# Sequence edits in a minibinder against Cas2

The target is the CRISPR-associated endoribonuclease Cas2.

Target sequence: MRVIVFFDLPVITPENRHNYSVFRKYLIKSGFIMQQKSVYSKLVLNLTNRDSIVKSIEKNKPPEGLVEVLTVTEKQYAKMEIIIGESKTEYLNTDERLVVL

Starting binder sequence: GVLAARDLSNGYRVEVRKKRNGYDFIIYRPSGRVFLRIIVPNQTLREVVRQGQLAEFKQIFREVLEDNLGDDFDFDELMDLFERLLEAFEAEQ

In silico complex, binder last:
Amino acid sequence: MRVIVFFDLPVITPENRHNYSVFRKYLIKSGFIMQQKSVYSKLVLNLTNRDSIVKSIEKNKPPEGLVEVLTVTEKQYAKMEIIIGESKTEYLNTDERLVVL
Amino acid sequence: GVLAARDLSNGYRVEVRKKRNGYDFIIYRPSGRVFLRIIVPNQTLREVVRQGQLAEFKQIFREVLEDNLGDDFDFDELMDLFERLLEAFEAEQ
Repeated sequence: MRVIVFFDLPVITPENRHNYSVFRKYLIKSGFIMQQKSVYSKLVLNLTNRDSIVKSIEKNKPPEGLVEVLTVTEKQYAKMEIIIGESKTEYLNTDERLVVL
Repeated sequence: GVLAARDLSNGYRVEVRKKRNGYDFIIYRPSGRVFLRIIVPNQTLREVVRQGQLAEFKQIFREVLEDNLGDDFDFDELMDLFERLLEAFEAEQ
């Protein structure tokens, strides 16, 4: 299954930009990859790992803005259609796992 | 190019590849299809070294292997191959 994080965070003040950077770095350190700007995804193997990462996101949430979490099956994720542009990930159509450090 | 490669006793194969902007650590299934790809960007390695956090980064890499692989993998052997990646990076600095 995939955990997909969508966020819309303010970036007007220096504090806003700091909070944006902290949250983005937290997601990368936690094994999320950038799907596209402000959309990150992580492969999780079971419901226990899914629940653990969602709890971790709640503990590391930014102080303001919108953060949404969606869990999808690998079959649903593999059916993602690219209408225009190119995917930033190369594992959309296989059982390949990708981690970017 | 391929910096290191090893056939594992469980039928999987591991390669460390140098890329223009970093390194790939790749585990292949016995079929030859990629099972796990870990990208280690040069920018990440430079930042880890500048901050003196290489030991913490090795621990993170081991945790990534443990989170994505089953008990039939030898993690000490995989970490030896990661050491080859780090040596190649240091040689290019």

All target–binder structures are computer models, and the binding outcomes drawn from them are predicted rather than measured.

## Design 1: I39->F

The edit I39->F, in binder strand 4, is predicted to weaken binding relative to the starting binder, which serves as the reference until a design improves on it. I39 hydrogen-bonds through its backbone to target V99 and L101, while its side chain rests against target L98 and V100. With phenylalanine, the binder cannot be placed reliably. The ring may be too bulky for a site where the two backbones lie so close. I39 is retained.

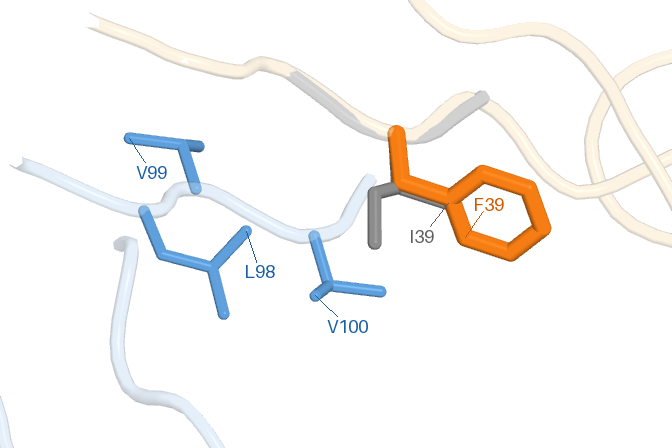
I39->F is overlaid on the reference pose near target L98, V99 and V100, with the old side chain in gray, the new one in orange and target residues in blue. Dashes in these pictures mark polar contacts in a single prediction; some don't hold up in repeat predictions, and the text doesn't count them.

## Design 2: L36->Y and R37->K

With L36->Y and R37->K together in strand 4, predicted binding is much weaker. In the reference, binder L36 lies against target R97. Binder R37 forms a salt bridge with target E96, contacts L98 and pairs with the backbone of R97 and V99. The edited binder has no dependable pose. Tyrosine adds bulk, and lysine keeps the charge but lacks arginine's broad hydrogen-bonding group, so either could contribute. Neither edit is kept.

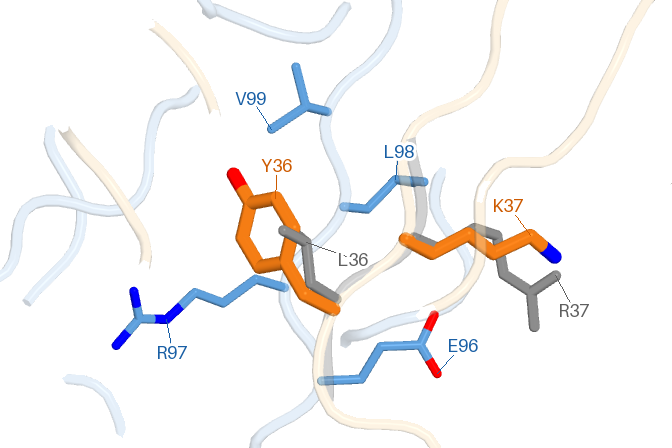
L36->Y and R37->K are overlaid on the reference pose beside target E96, R97, L98 and V99.

## Design 3: I60->D

The predicted effect of I60->D, in helix 2, is strongly negative. Binder I60 only grazes target K29, which hardly explains so large a loss, and the new complex is too uncertain to interpret. Aspartate may destabilize the helix or bring a charge into nonpolar surroundings. The reference is unchanged.

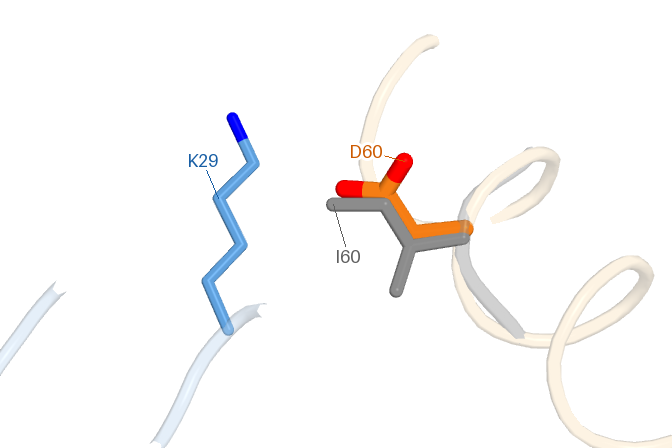
I60->D is superimposed on the reference pose with target K29.

## Design 4: R37->E

Reversing a charge in strand 4 with R37->E is predicted to impair binding. The binder's arginine pairs with target E96, whereas glutamate would set one negative charge against another. Repulsion is a plausible cause, although the model gives no trustworthy placement in which to check it. R37 stays.

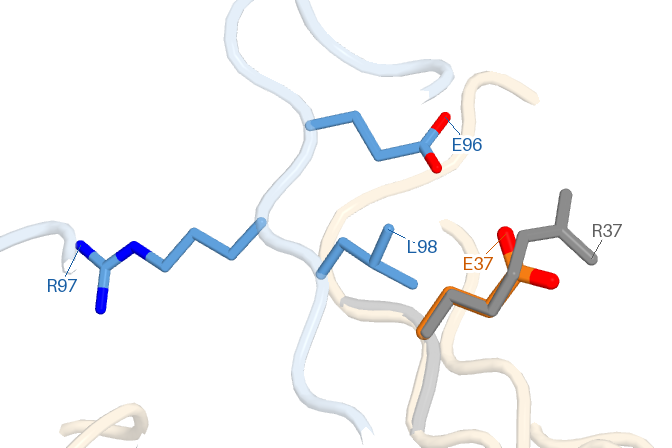
R37->E is laid over the reference pose next to target E96, R97 and L98.

## Design 5: L36->R

Predicted binding is weaker with L36->R in strand 4. Leucine offers a nonpolar surface to target R97, and arginine would bring a like charge to that residue. The new binding geometry is unresolved, so this explanation remains an inference. The edit is discarded.

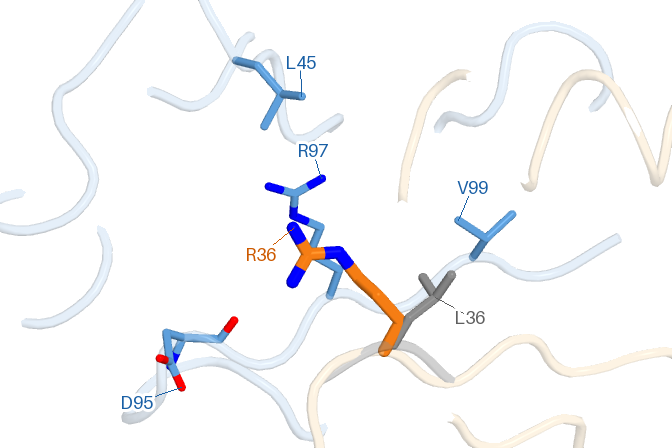
L36->R is shown on the reference pose with target L45, D95, R97 and V99.

## Design 6: P41->R

The edit P41->R, in strand 4, is predicted to strengthen binding. Proline simply rests against target L101. Arginine reaches across target I33, Y91 and V100, hydrogen-bonds to the backbone of G31, and makes a backbone-to-backbone bond with L101. Its long side chain and its backbone NH, which proline lacks, probably both help.

The binder also shifts on the target. Binder Q43 now bonds to the backbone of target K29, binder E47 forms a salt bridge with target K42, and binder Q53 meets target L45. This design becomes the reference.

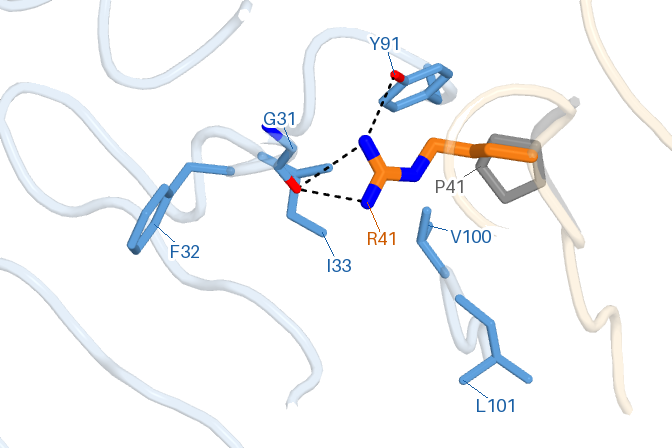
P41->R is shown with the old binder laid onto the new pose, among target G31, I33, Y91, V100 and L101.

## Design 7: Q43->S and T44->A

Combining Q43->S and T44->A in helix 1 has a negative predicted effect. Binder Q43 and T44 hydrogen-bond to the target backbone at K29 and L101, respectively. Serine makes no lasting contact, presumably because it is too short, and alanine, lacking a hydroxyl, only brushes target L101.

Binder R41 gains a bond to the backbone of target L101, but binder E56 loses its bond to target N46, and binder D67 its packing against target K75. The contributions of the two edits cannot be separated, and both are dropped.

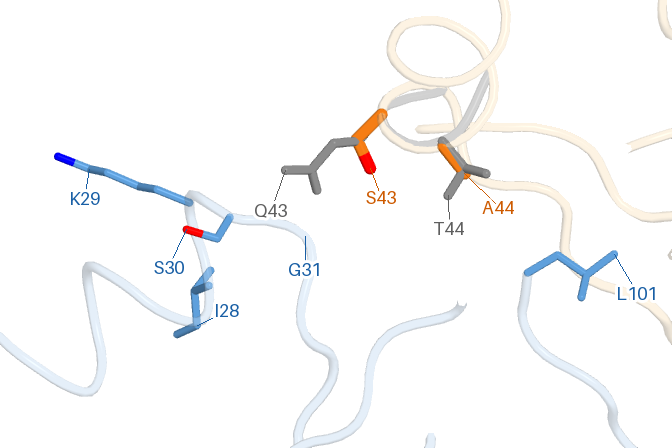
Q43->S and T44->A appear with target I28, K29, S30, G31 and L101.

## Design 8: R41->K

The strand 4 edit R41->K is predicted to weaken binding greatly. Lysine preserves the hydrogen bonds to target G31 and L101 and lies against V100 and L101, but it no longer covers I33 or Y91. Elsewhere, binder D67 trades packing for a salt bridge with target K75, and binder N68 loses its packing against target R97. Positive charge alone appears insufficient at position 41, where arginine's flat guanidinium group may fit the target surface better. R41 is retained.

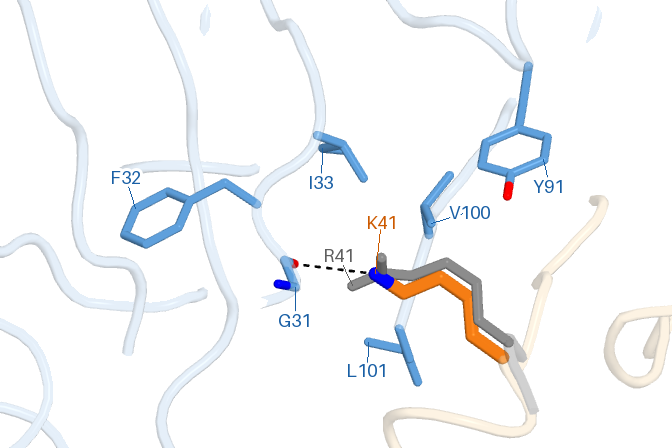
R41->K is shown among target G31, I33, Y91, V100 and L101.

## Design 9: V34->N and R41->W

Predicted binding is far weaker when V34->N, in a loop, accompanies R41->W in strand 4. Valine sits against target E96, whereas asparagine only skims target N93, D95 and E96. Tryptophan keeps contact with target I33 and V100 and the backbone bond to L101, but gives up G31 and Y91.

Hydrogen bonds from binder Q43, Q53 and E56 to target K29, N49 and N46, respectively, also disappear. As with lysine, the loss of Y91 contact may matter, although the loop edit could share responsibility. Neither edit is carried forward.

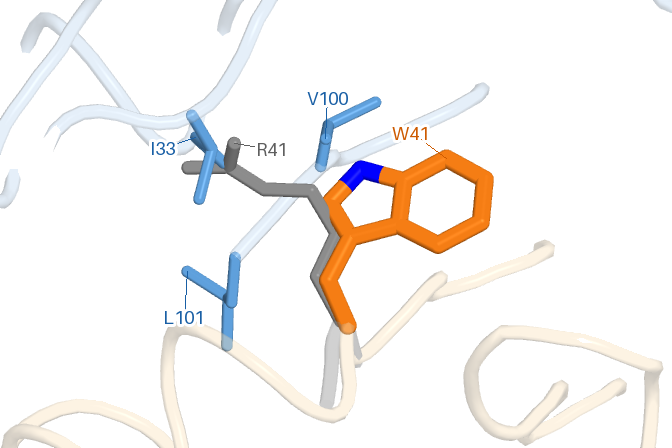
R41->W is shown near target I33, V100 and L101, with the old binder laid onto the new pose.

## Design 10: L36->M and Q43->S

Together, L36->M in strand 4 and Q43->S in helix 1 are predicted to impair binding severely. Methionine contacts target R97 as leucine does, while serine loses the bond to the backbone of target K29. Binder E56 also loses its bond to target N46, and binder N68 its packing against target R97. Both designs containing S43 fare worse, which suggests that glutamine's reach matters, but neither tests that edit alone. The reference stands.

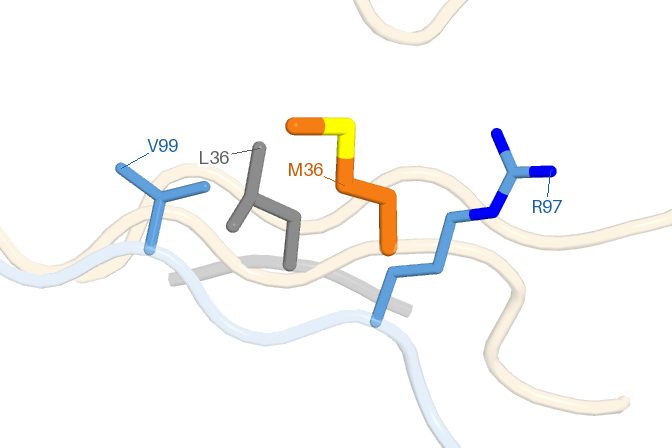
L36->M is drawn beside target R97 and V99.

## Design 11: D67->A

For D67->A, in helix 2, the predicted effect is positive. Aspartate lies against target K75, while alanine makes only light contact with target E74, K75 and A78. Binder I60 gains packing against target L45, and binder I38 and V64 lose theirs against target V99. Removing a negative charge near target E74 may help, as may alanine's preference for helices. This design, carrying R41 and A67, becomes the reference.

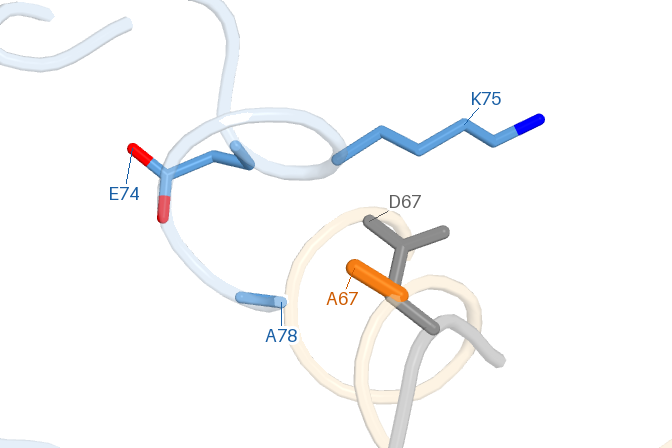
D67->A is shown with target E74, K75 and A78.

## Design 12: Q53->I

Introducing Q53->I in helix 2 is predicted to weaken binding. Both side chains contact target L45, but only glutamine can hydrogen-bond to target N49. Binder V48 gains contact with target L45, while binder F57 loses its packing against target L43 and L101. Added hydrophobicity apparently does not make up for these losses, and Q53 is retained.

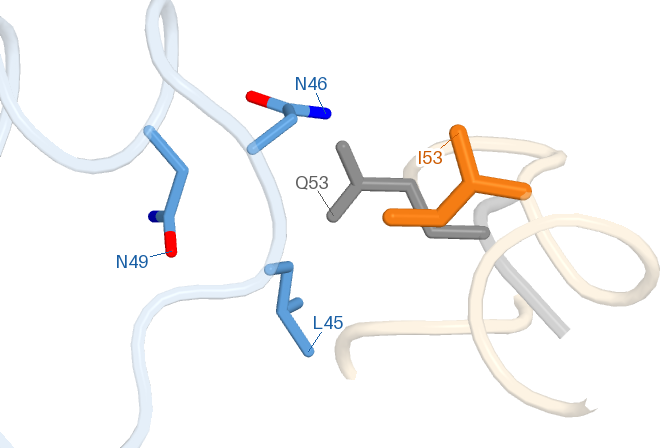
Q53->I appears alongside target L45, N46 and N49.

## Design 13: F75->Y

Predicted binding is essentially unchanged by F75->Y in helix 3. Neither ring engages the target consistently. Binder I39 gains contact with target Y91, and binder R29 loses a salt bridge with target D95, with no evident net effect. The edit is not adopted.

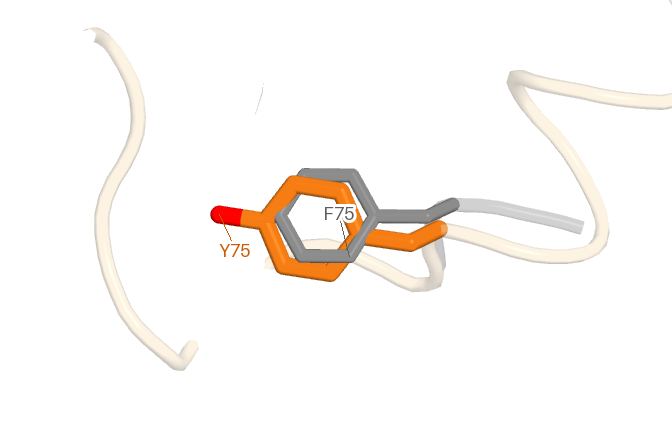
F75->Y is shown with no target residue close enough to draw.

## Design 14: L54->K

The helix 2 edit L54->K has a neutral predicted effect. Neither leucine nor lysine makes a persistent target contact, which probably explains why the added charge is tolerated. The reference keeps L54.

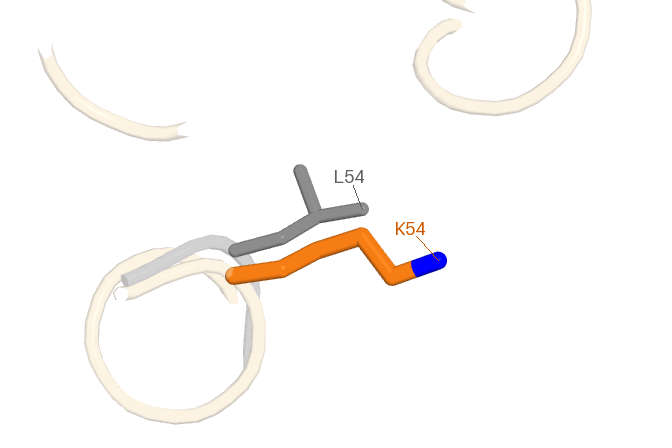
L54->K is shown without target residues, as none lies nearby.

## Design 15: Q51->T

With Q51->T in helix 1, predicted binding stays about the same. Glutamine has a glancing contact with target N49, and threonine has no stable contact at all. That peripheral interaction seems to contribute little. The reference is unchanged.

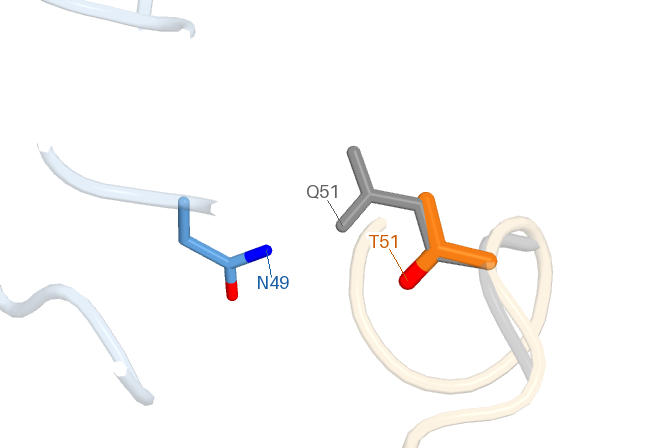
Q51->T is drawn with target N49.

## Design 16: E77->V and L81->V

The paired helix 3 edits E77->V and L81->V are predicted to leave binding much as it is. Neither position holds a contact with the target before or after the change. Binder I38 regains packing against target V99 without a clear benefit, and the pair is not adopted.

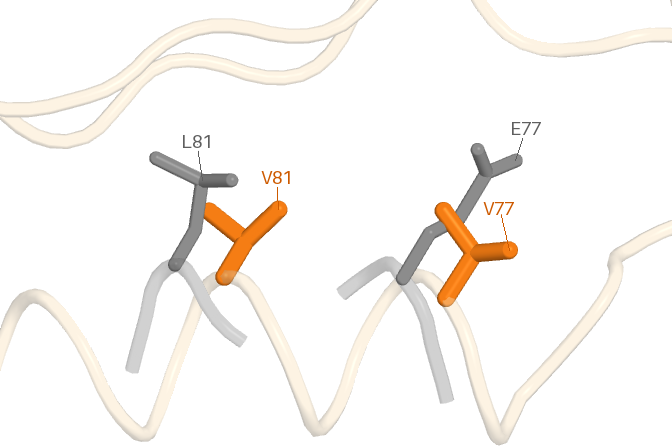
E77->V and L81->V are shown with no target residue within drawing range.

## Design 17: F35->H

The predicted effect of F35->H, in strand 4, is negligible. Binder F35 bonds to target R97 through its backbone, whereas histidine only just reaches that residue. This end of the strand pairing appears tolerant of loosening. F35 remains in the reference.

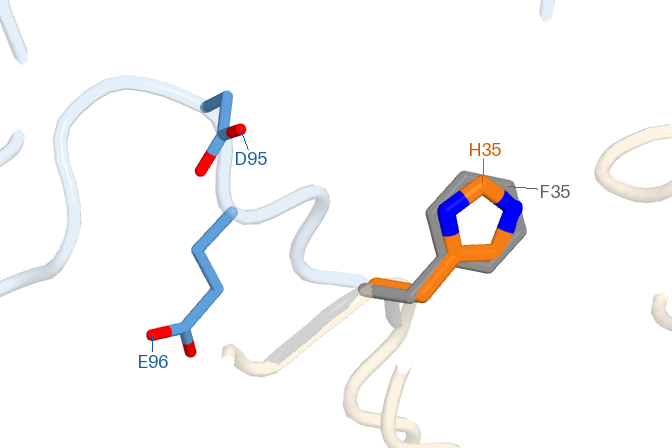
F35->H appears near target D95 and E96.

## Design 18: I38->M

The strand 4 edit I38->M makes little difference to predicted binding. Isoleucine sits against target L101, while methionine has only marginal contact with target V99 and L101. The salt bridge from binder R29 to target D95 and the backbone bond from binder F35 to target R97 are lost, as in designs 13 and 17, respectively, again at no apparent cost. I38 is kept.

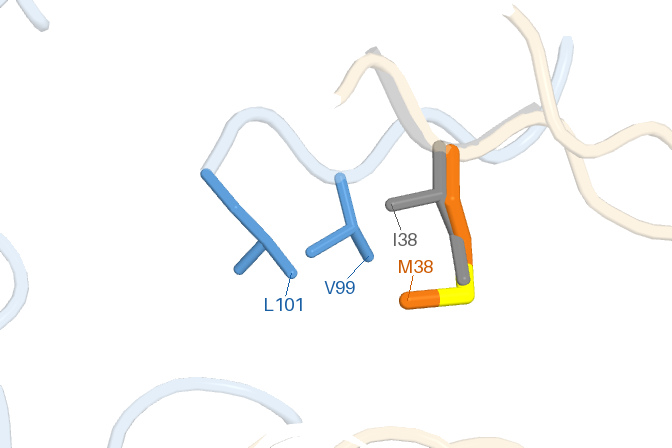
I38->M is shown beside target V99 and L101.

## Design 19: I60->A and L81->V

Combining I60->A in helix 2 with L81->V in helix 3 is predicted to improve binding. Binder I60 contacts target L43 and L45, and alanine retains only L45. Position 81 still has no sustained target contact. Binder R29 loses its salt bridge with target D95, and binder F57 its packing against target L101, so the contacts do not explain the gain.

A small, uncharged, helix-favoring residue may settle well at position 60, unlike the aspartate tried in the starting binder. However, neither edit is tested alone, and the neutral result for L81->V in design 16 includes E77->V. Both I60->A and L81->V enter the reference.

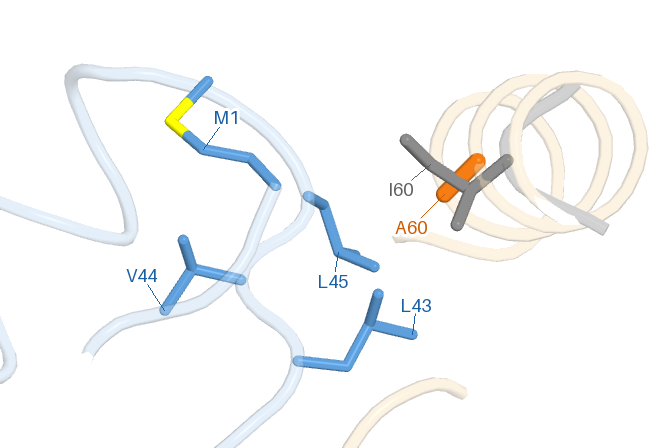
I60->A is drawn with target M1, L43, V44 and L45.

## The final design and the target's preferences

Design 19 is the best overall. It carries P41->R, I60->A, D67->A and L81->V, its predicted binding is far stronger than that of the starting binder, and its interface is modeled with confidence.

Final binder sequence: GVLAARDLSNGYRVEVRKKRNGYDFIIYRPSGRVFLRIIVRNQTLREVVRQGQLAEFKQAFREVLEANLGDDFDFDELMDVFERLLEAFEAEQ

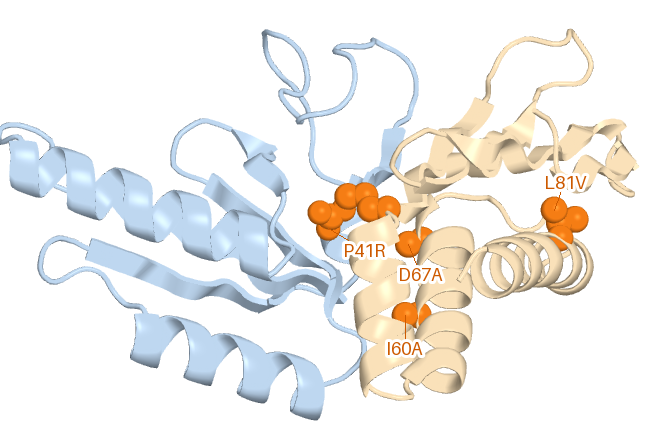
The whole final complex shows the target in pale blue and the binder in pale orange, with side chains that differ from the start as orange spheres.

The predictions favor a binder whose strand 4 pairs with the target backbone at R97, V99 and L101. Along this strand, they support aliphatic side chains at binder positions 36, 38 and 39, and arginine at 37 opposite target E96. The clearest preference is for arginine at binder position 41, which combines a bond to the backbone of target G31 with packing across I33, Y91 and V100.

In helix 1, the favored designs use polar side chains: binder Q43 bonds to the target backbone at I28 and K29, binder T44 does so at L101, and binder E47 pairs with target K42. Helix 2 covers the hydrophobic target residues L43, L45 and L101, using binder F57, A60, F61 and V64 along with Q53 and E56. Glutamine is preferred to isoleucine at binder position 53, and alanine to aspartate at 67, beside the bond from binder N68 to target R97. Support for A60 comes only in combination with V81.

The predictions argue against phenylalanine at binder position 39, arginine at 36, an acidic residue at 37 or 60, and lysine in place of R41. Tryptophan at 41 and shorter side chains at 43 and 44 also look unfavorable, although that evidence comes from paired edits. Designs that change only positions with little or no target contact leave predicted binding about the same.